The target was small ribosomal subunit protein uS5.

Target sequence: MAKRRKTSREKKEDTNWQERVIQIRRVSKVVKGGKKLSFRAIVVVGNETGQVGVGVGKAGDVIGAVRKGVADGKKQLIEVPLTKSNSITHITNGVSGGAKVVVRPAAPGTGVIAGGAVRTVLELAGVKNILAKQLGSNNPLNNARAAINALETLRTFSEVAEERGVSVEHLYT

Starting nanobody (VHH) binder, numbered sequentially along the chain: QLQLVESGGGLVQAGGSMRLSCAASRNSRVFPMGWHRQAPGKQRELVAKIYVDLTDYADSVKGRFTISRDNTKNTVYLQMNSLKVEDTAVYYCAAENLWSEEEYWGQGTQVTVSS

This is the structural model for those sequences.
Amino acid sequence: MAKRRKTSREKKEDTNWQERVIQIRRVSKVVKGGKKLSFRAIVVVGNETGQVGVGVGKAGDVIGAVRKGVADGKKQLIEVPLTKSNSITHITNGVSGGAKVVVRPAAPGTGVIAGGAVRTVLELAGVKNILAKQLGSNNPLNNARAAINALETLRTFSEVAEERGVSVEHLYT
Amino acid sequence: QLQLVESGGGLVQAGGSMRLSCAASRNSRVFPMGWHRQAPGKQRELVAKIYVDLTDYADSVKGRFTISRDNTKNTVYLQMNSLKVEDTAVYYCAAENLWSEEEYWGQGTQVTVSS
């Protein structure tokens, strides 16, 4: 097939995949022969160009748990519509368990003002200018998931813009 | 494409010490890396793994071997102390890209422990 069109998506965005572990915990597992040691890893995966996910993995060794966490995160990627200044379009929030995360756009040069797990999610999503505040629980998994849920609301606005044939910027004027 | 080069192997007497080095190519990223070994007539077995500051060891080497990493040199080390004749093997450096699941292997370095 003479492919007239070379898709640009495969040559740019998909080559910068990274993972970061935000928590490792040792857990005891009760089996017929007694207790066995296992590990639980919480991992953030992302390409720094708008795709990010959070995964959980469990295995008999630490690195095996991380590997499973990466695989789990790949199944749960979201798409974040980044502005030209590598920020978000409007204030939003997300919740998960007892955690709530509020995120607000920031000017170029601000950096990522966020703590812990939330910072990792935002950085791997490719956000470079943002203010985030964690409210409620200190649980790293819940805070990472709350950040994901907040960012996911932005994808909804992109979907509305496409349905109505307008730009995302037009929806905010 | 990641390339791995092992060095530091050789002959050592039982009870002695030796340090293996594994240099990754300059285009490498931080990957889970580790050492495997294969004795004559036996299957290759994991010896030690490191990812960031996380380490894991085979039971047969715990307390005797230490894996470490120098990120500024893209080099992973295996410090082997209290060596035994049964540690005689070809030692291979390995790395894994967790996203792509690609594995990278060195050519191996011989470690011979004499009695």
């Amino acid at each position: 097939m003479a492919k007239r069109r070379k898709t640009s998506r495969e040559k740019k965005e998909d080559t910068n995949w990274q993972e970061r572990v935000i928590q490792i915990r040792r857990v005891s597992k009760v089996v017929k022969g007694g207790k066995k040691l296992s590990f639980r890893a919480i991992v953030v995966v992302g390409n720094e160009t708008g795709q990010v996910g959070v995964g959980v993995g469990k295995a008999g060794d630490v690195i095996g748990a991380v590997r499973k966490g990466v695989a789990d995160g790949k199944k749960q990627l979201i798409e974040v519509p980044l502005t030209k200044s590598n920020s978000i379009t409007h204030i939003t929030n997300g919740v998960s368990g007892g955690a709530k995360v509020v995120v607000r756009p920031a000017a170029p040069g601000t950096g990522v003002i966020a703590g812990g797990a939330v910072r990792t999610v935002l950085e791997l999503a490719g956000v470079k200018n943002i203010l985030a505040k964690q409210l409620g629980s200190n649980n790293p998994l819940n805070n990472a998931r709350a950040a994901i849920n907040a960012l996911e609301t932005l994808r909804t606005f992109s979907e509305v813009a496409e349905e109505r044939g307008v730009s995302v910027e037009h929806l905010y004027t | 494409q990641l390339q791995l080069v092992e060095s530091g192997g050789g002959l050592v007497q039982a009870g002695g010490s030796m340090r293996l080095s594994c240099a990754a190519s300059r285009n490498s990223r931080v990957f889970p890396m580790g050492w495997h070994r294969q004795a004559p007539g036996k299957q290759r077995e994991l010896v030690a793994k490191i990812y960031v500051d996380l380490t894991d060891y085979a039971d047969s080497v715990k307390g005797r071997f230490t894996i470490s990493r120098d990120n500024t040199k893209n080099t992973v080390y295996l410090q082997m102390n209290s060596l035994k004749v049964e540690d005689t093997a070809v030692y291979y450096c390995a790395a894994e890209n967790l996203w792509s699941e690609e594995e990278y292997w060195g050519q191996g370095t011989q470690v011979t422990v004499s009695s």

All structures and effects on binding below were computed predictions, presumably reasonable but not measured.

## Design 1: R29N/L54N/W99Y

Relative to the starting sequence, R29N/L54N/W99Y was predicted to be highly detrimental to binding. Binder W99, in CDR3, had rested against target W17, V45 and K74, with a backbone hydrogen bond to K74. Binder L54 had contacted target V62, while binder R29 only grazed target W17. The edited binder could not be placed reliably. A smaller ring at 99 and a polar amide at 54 may both have cost hydrophobic contact.

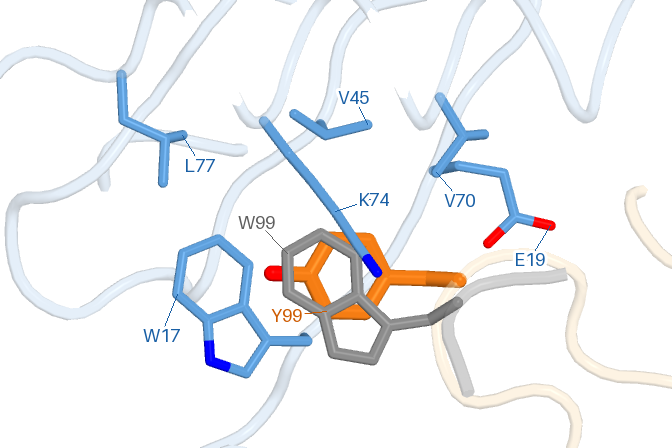
W99Y near target W17, V45 and K74, with the old side chain in gray, the new one in orange and target residues in blue. Dashes in these pictures mark polar contacts in a single prediction; the text goes by what most predictions agree on, which may be fewer bonds.

## Design 2: D56G/E96D/L98I

D56G/E96D/L98I appeared very detrimental to predicted binding. In the parent sequence, binder E96 formed a salt bridge with target R67, binder L98 lay against target E19, R67 and V70, and binder D56 sat beside target D61. No dependable complex emerged. Aspartate has less reach than glutamate and isoleucine branches closer to the backbone than leucine, so even these conservative edits may have spoiled the fit along the target helix.

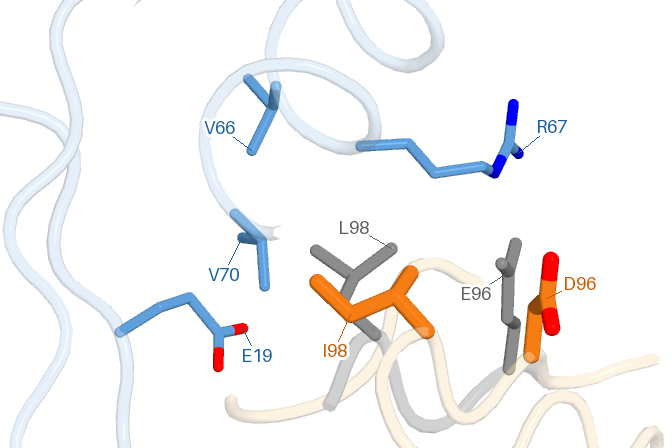
L98I and E96D, laid onto the parent's pose, near target E19, R67 and V70.

## Design 3: S28T/W99Y/E101G

The modelled complex with the binder bearing S28T/W99Y/E101G was likely much looser than with the parent sequence. Its geometry was uncertain. Binder S28 and E101 had made no consistent contact, so suspicion fell on the loss of the tryptophan against target W17, V45 and K74. Design 1 shared that edit, although neither design isolated it.

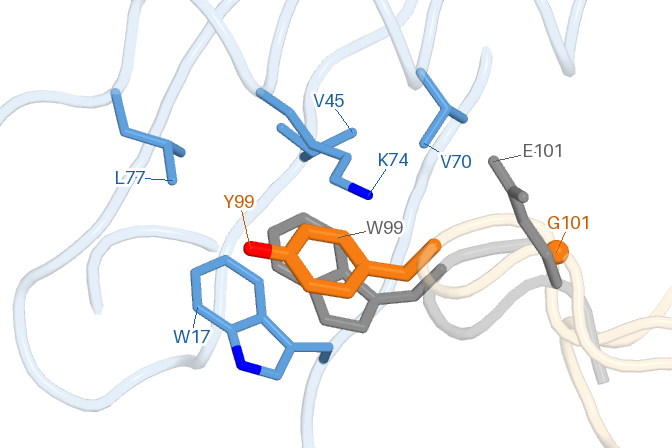
W99Y and E101G with target W17, V45, V70 and K74.

## Design 4: R29A/P32A/W99F

The prediction for R29A/P32A/W99F was that binding went down. Binder A32 lost the proline's contact with target I63, and binder A29 lost a glancing touch on target W17. The nanobody adopted a different pose, with its F99 against target E19, R20, V21, V66 and V70, away from the tryptophan's former partners. Which edit drove the move was unclear.

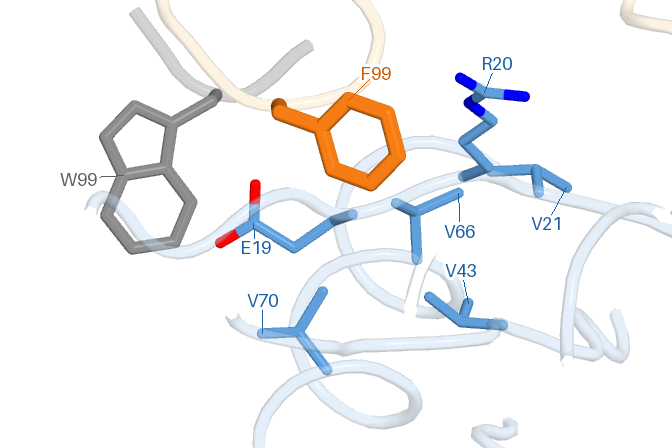
W99F, with the old binder laid onto the new pose, near target E19, V21, V66 and V70.

## Design 5: K49W/Y51G/L98W

K49W/Y51G/L98W made predicted binding much weaker. Binder Y51, in CDR2, had hydrogen-bonded to target E19 and covered target I63 and V66, while binder K49 had paired with target D61. The new complex was too uncertain to interpret. Glycine removed the ring from a hydrophobic patch, and the tryptophans removed a charge and added bulk, any of which could have hurt.

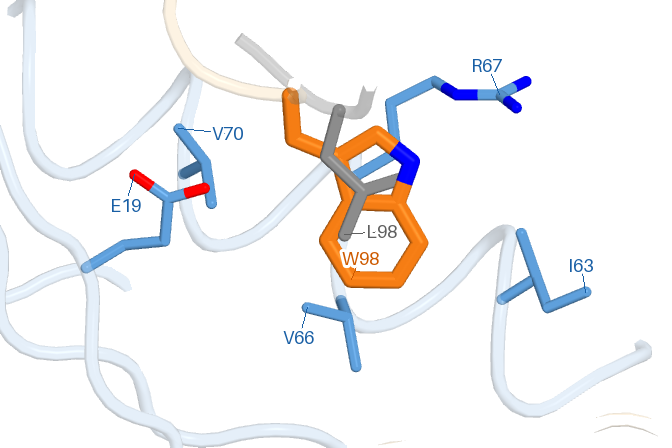
L98W beside target E19, I63, R67 and V70.

## Design 6: K49F/D56Y/L98W

Compared with the parent sequence, K49F/D56Y/L98W was expected to be strongly detrimental to binding. Aromatic rings replaced both binder residues next to target D61, including the lysine that had formed a salt bridge with it. No trustworthy arrangement was found. As in design 5, tryptophan may also have been too large for the leucine's place beside target R67 and V70.

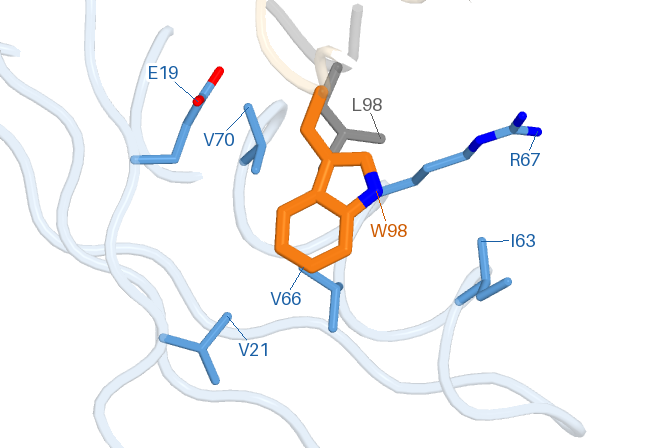
L98W among target E19, V21, V66, R67 and V70.

## Design 7: Y51W/V52R/W99F

Y51W/V52R/W99F appeared beneficial to predicted binding, and the design became the parent sequence. Binder W51 gave up the tyrosine's hydrogen bond to target E19, but reached target V21 while still covering I63 and V66. Binder R52 gained a hydrogen bond to the backbone of target E19, despite the like charge of target R20 nearby. Binder F99 kept the contacts with target W17 and K74 and exchanged V45 for L77. Binder L54 and D56 also settled against target I63.

Wider hydrophobic coverage and the new hydrogen bond plausibly helped, though no single edit could be credited. W99F had also been part of design 4, so its company evidently mattered.

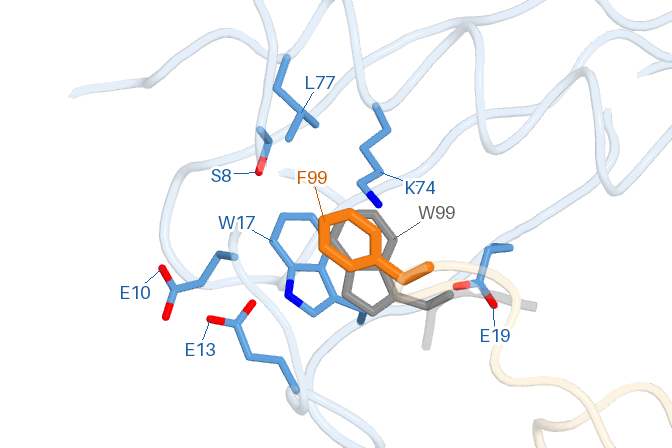
W99F with target W17, E19, K74 and L77.

## Design 8: P32A/N97R/E101G

The complex with the binder bearing P32A/N97R/E101G was predicted to be much tighter than with the parent sequence, and all three edits were carried forward. Binder N97 had only brushed target D14, whereas R97 formed a salt bridge with target E19 and a hydrogen bond to the backbone of target W17. Arginine's long reach and multiple hydrogen-bond donors suit such a pair of partners, making this the likeliest explanation, though it was not tested alone.

Binder A32 and G101 shed faint contacts with target I63 and A71, respectively. Binder L54 also drew away from target I63, and binder L98 from target E19 and V70.

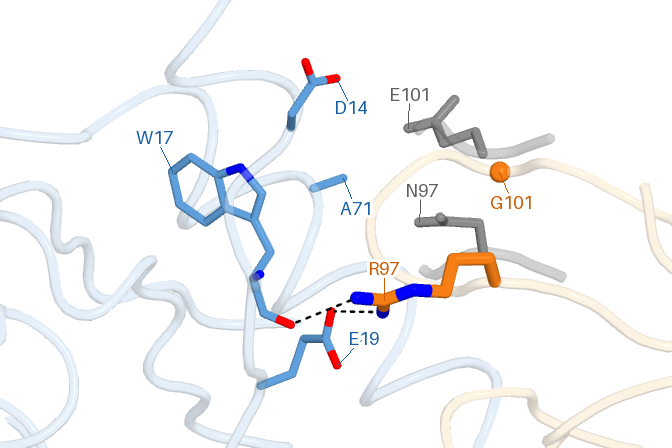
N97R and E101G with target D14, W17, E19 and A71.

## Design 9: W51Y/R97N/F99W

Relative to the new parent sequence, W51Y/R97N/F99W was predicted to be detrimental to binding. These edits restored three starting residues. Binder Y51 regained its hydrogen bond to target E19 but lost target V21, and binder W99 traded target V70 for V45. Binder N97 made no lasting contact, and binder R52 let go of the target E19 backbone. Losing the interactions of both arginines probably outweighed what was recovered.

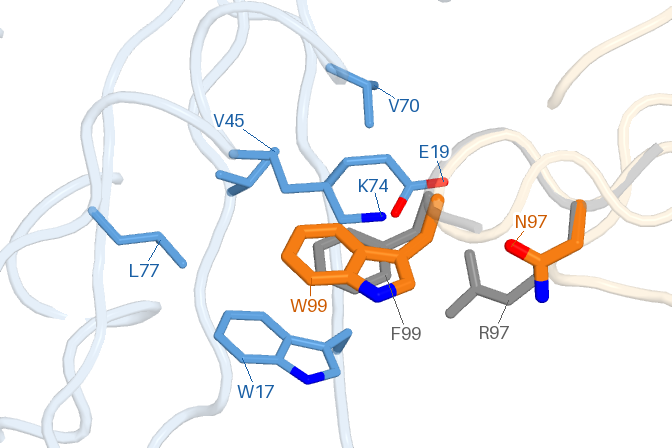
F99W and R97N near target W17, E19, V45 and K74.

## Design 10: I50W/E96R/F99Y

I50W/E96R/F99Y appeared severely detrimental to modelled binding. Binder E96 had formed a salt bridge with target R67, so reversing its charge presumably introduced repulsion. Binder I50 had scarcely reached target I63, and binder F99 had nestled against target W17, V70 and K74. Extra bulk at 50 or a hydroxyl at 99 could also have interfered, but there was no reliable structure to tell.

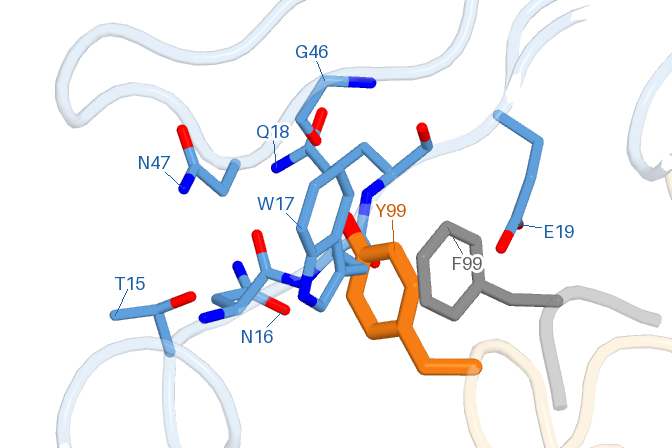
F99Y, laid onto the parent's pose, near target N16, W17, Q18 and E19.

## Design 11: W51L/R97K/S100D

The call for W51L/R97K/S100D was that predicted binding fell sharply. Binder L51 retained target I63 and V66 but no longer reached E19 or V21. Binder K97 paired with target E13 in place of E19 and lacked the bond to target W17, while binder D100 lost a light touch on target K74. The pose shifted, bringing binder F31 onto target E19, R67 and V70 and pulling binder D56 off target D61 and V62. Keeping hydrophobicity at 51 and positive charge at 97 was apparently not enough in this combination.

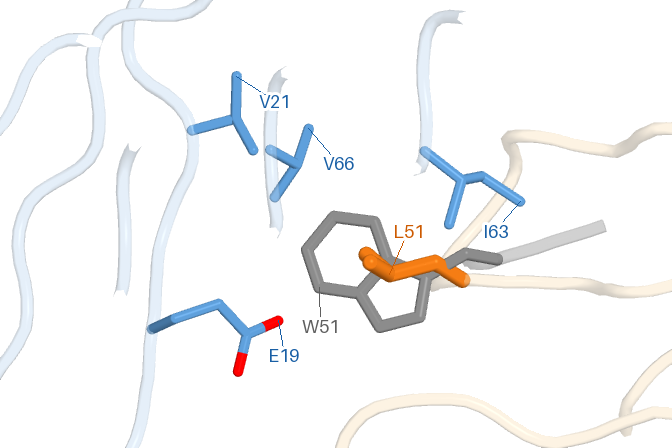
W51L with target E19, V21, I63 and V66.

## Design 12: D56V/R97I/S100Q

D56V/R97I/S100Q made computed binding far weaker. Although close to the like-charged target D61, binder D56 had hydrogen-bonded to the backbone of target V62 and I63. Valine stayed in contact with target D61 and I63, but its side chain cannot form such bonds. Binder I97 lost the links to target W17 and E19, and binder Q100 merely skimmed target D14. New contacts from binder F31 to target V66 and binder F99 to target V45 seemingly could not replace the two polar anchors.

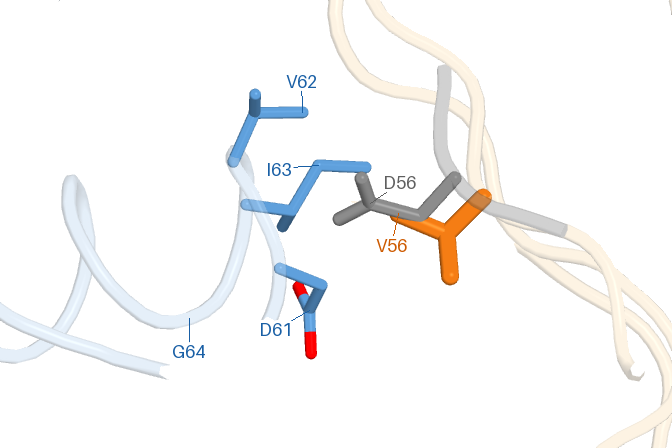
D56V beside target D61, V62, I63 and G64.

## Design 13: S28I/F31Y/M33V

The modelled complex with the binder bearing S28I/F31Y/M33V was about as tight as with the parent sequence, which was retained. None of these CDR1 positions consistently touched the target before or after, which probably explained the tolerance. Binder F99 picked up a backbone hydrogen bond to target E19 and contact with target V45, without evident benefit.

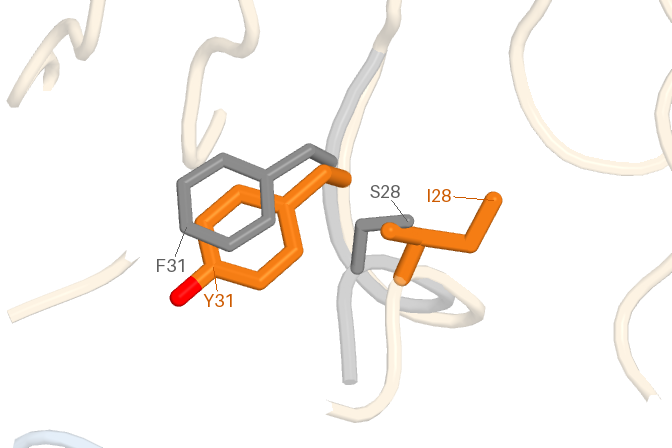
S28I and F31Y, with no target residue close enough to be drawn.

## Design 14: A32S/T55S/D56W

For A32S/T55S/D56W, the prediction was that binding dropped steeply. Binder W56 leaned on target D61 alone, losing the aspartate's hydrogen bonds to the backbone of target V62 and I63. The two serines made only marginal contacts, and a restored salt bridge from binder K49 to target D61 did not compensate. Together with design 12, this suggested that a small hydrogen-bond acceptor suited the start of the target helix.

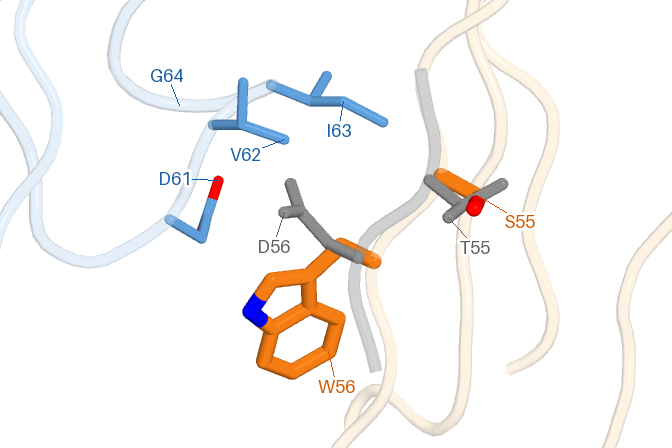
D56W and T55S next to target D61, V62, I63 and G64.

## Design 15: K49R/W51F/L54P

Against the parent sequence, K49R/W51F/L54P was expected to be very detrimental to binding. Binder K49 had lain against target I63, binder W51 had spanned target E19, V21, I63 and V66, and binder L54 had met target I24 and V62. The binding mode was left unresolved. Proline may have distorted CDR2, and the smaller ring at 51 may have covered less of the hydrophobic patch.

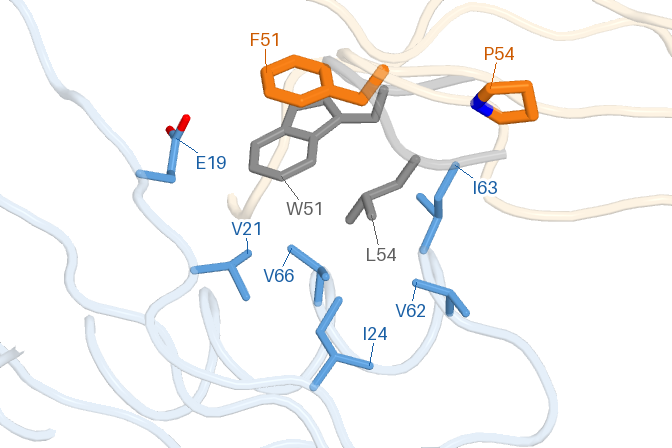
W51F and L54P, laid onto the parent's pose, near target V21, I24, V62 and I63.

## Design 16: L54I/E96G/L98I

L54I/E96G/L98I appeared highly detrimental to predicted binding. Binder E96 and L98 had both contacted target R67, and glycine left no side chain for the salt bridge. The isoleucines preserved hydrophobicity but changed shape, possibly fitting less well. Without a credible placement of the binder, these explanations remained tentative.

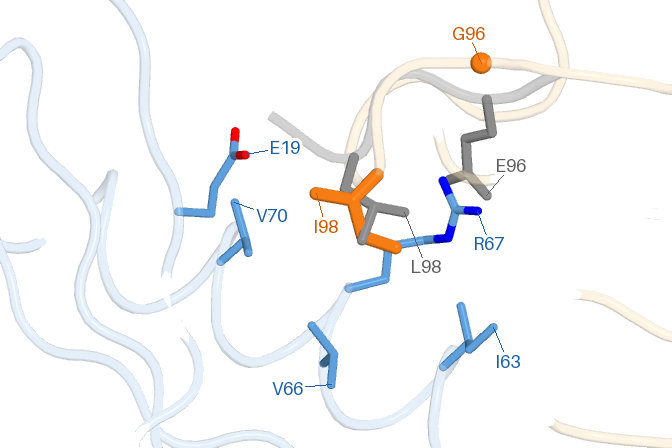
L98I and E96G with target E19, V66, R67 and V70.

## Design 17: K49Y/R52K/F99E

K49Y/R52K/F99E made expected binding much weaker. Binder F99 had offered a ring to target W17, V70 and K74, and glutamate probably suited that largely nonpolar site poorly despite the lysine's positive charge. The other edits altered the binder residues that had touched target I63 and bonded to the target E19 backbone. The new contacts could not be established.

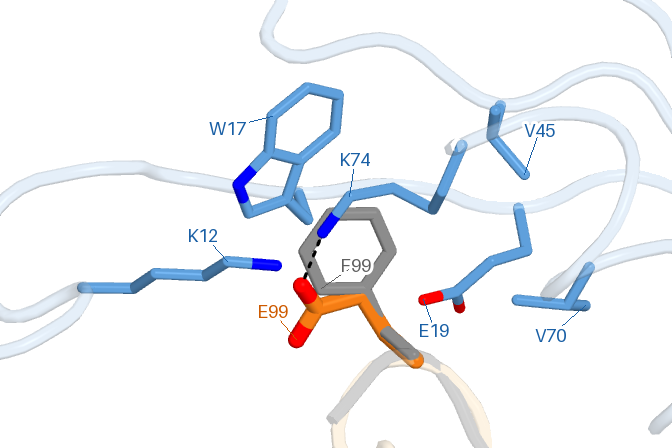
F99E among target W17, V45, V70 and K74.

## Design 18: L54V/E96R/L98T

The complex with the binder bearing L54V/E96R/L98T was predicted to be far looser than with the parent sequence. No well-defined pose was obtained. As in design 10, binder R96 would be expected to repel target R67. Shortening both leucines may also have reduced contact with target I24, V62 and R67.

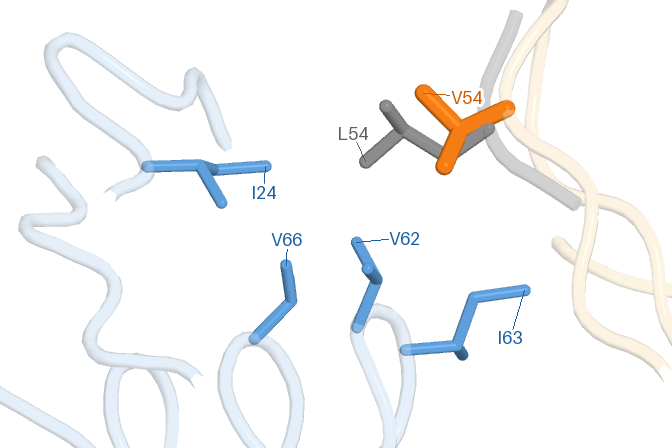
L54V, laid onto the parent's pose, near target I24, V62, I63 and V66.

## Overall result and target preferences

The best design was design 8, which carried P32A/Y51W/V52R/N97R/W99F/E101G relative to the start. It was predicted to bind far better than the starting nanobody, with a confidently modelled interface.

Final sequence: QLQLVESGGGLVQAGGSMRLSCAASRNSRVFAMGWHRQAPGKQRELVAKIWRDLTDYADSVKGRFTISRDNTKNTVYLQMNSLKVEDTAVYYCAAERLFSGEEYWGQGTQVTVSS

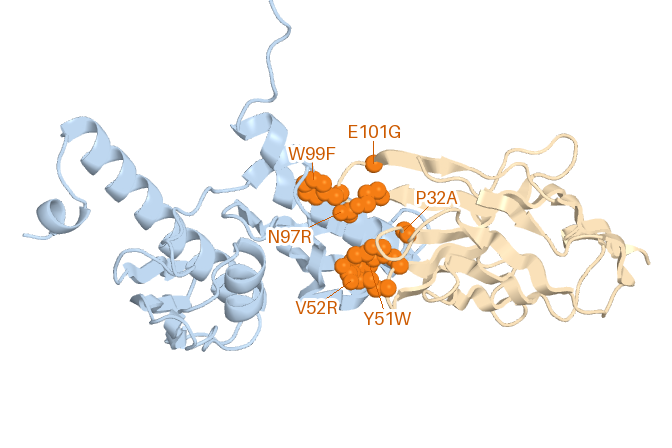
The whole final complex, with the target in pale blue, the binder in pale orange and side chains that differ from the start as orange spheres.

The predictions favored an interface carried by CDR2 and CDR3, although edits always came in groups, so each preference was an inference. Hydrophobic coverage came from a large aromatic at binder 51 over target V21, I63 and V66, leucine at binder 54 against target I24 and V62, and phenylalanine at binder 99 against target W17, V70 and K74. Binder K49 and L98 added contact with target I63 and R67, respectively.

Around these, the predictions favored well-placed polar side chains: aspartate at binder 56 for the backbone of target V62 and I63, glutamate at binder 96 for target R67, and arginines at binder 52 and 97 for target E19 and the nearby backbone.

They argued against shortening or reversing the acid at binder 96, hydrophobic residues at 56 or 97, smaller side chains at 51, tyrosine or glutamate at 99, and replacing K49, L54 or L98, even conservatively. Binder positions 28, 31 and 33 tolerated a joint change but offered no predicted gain.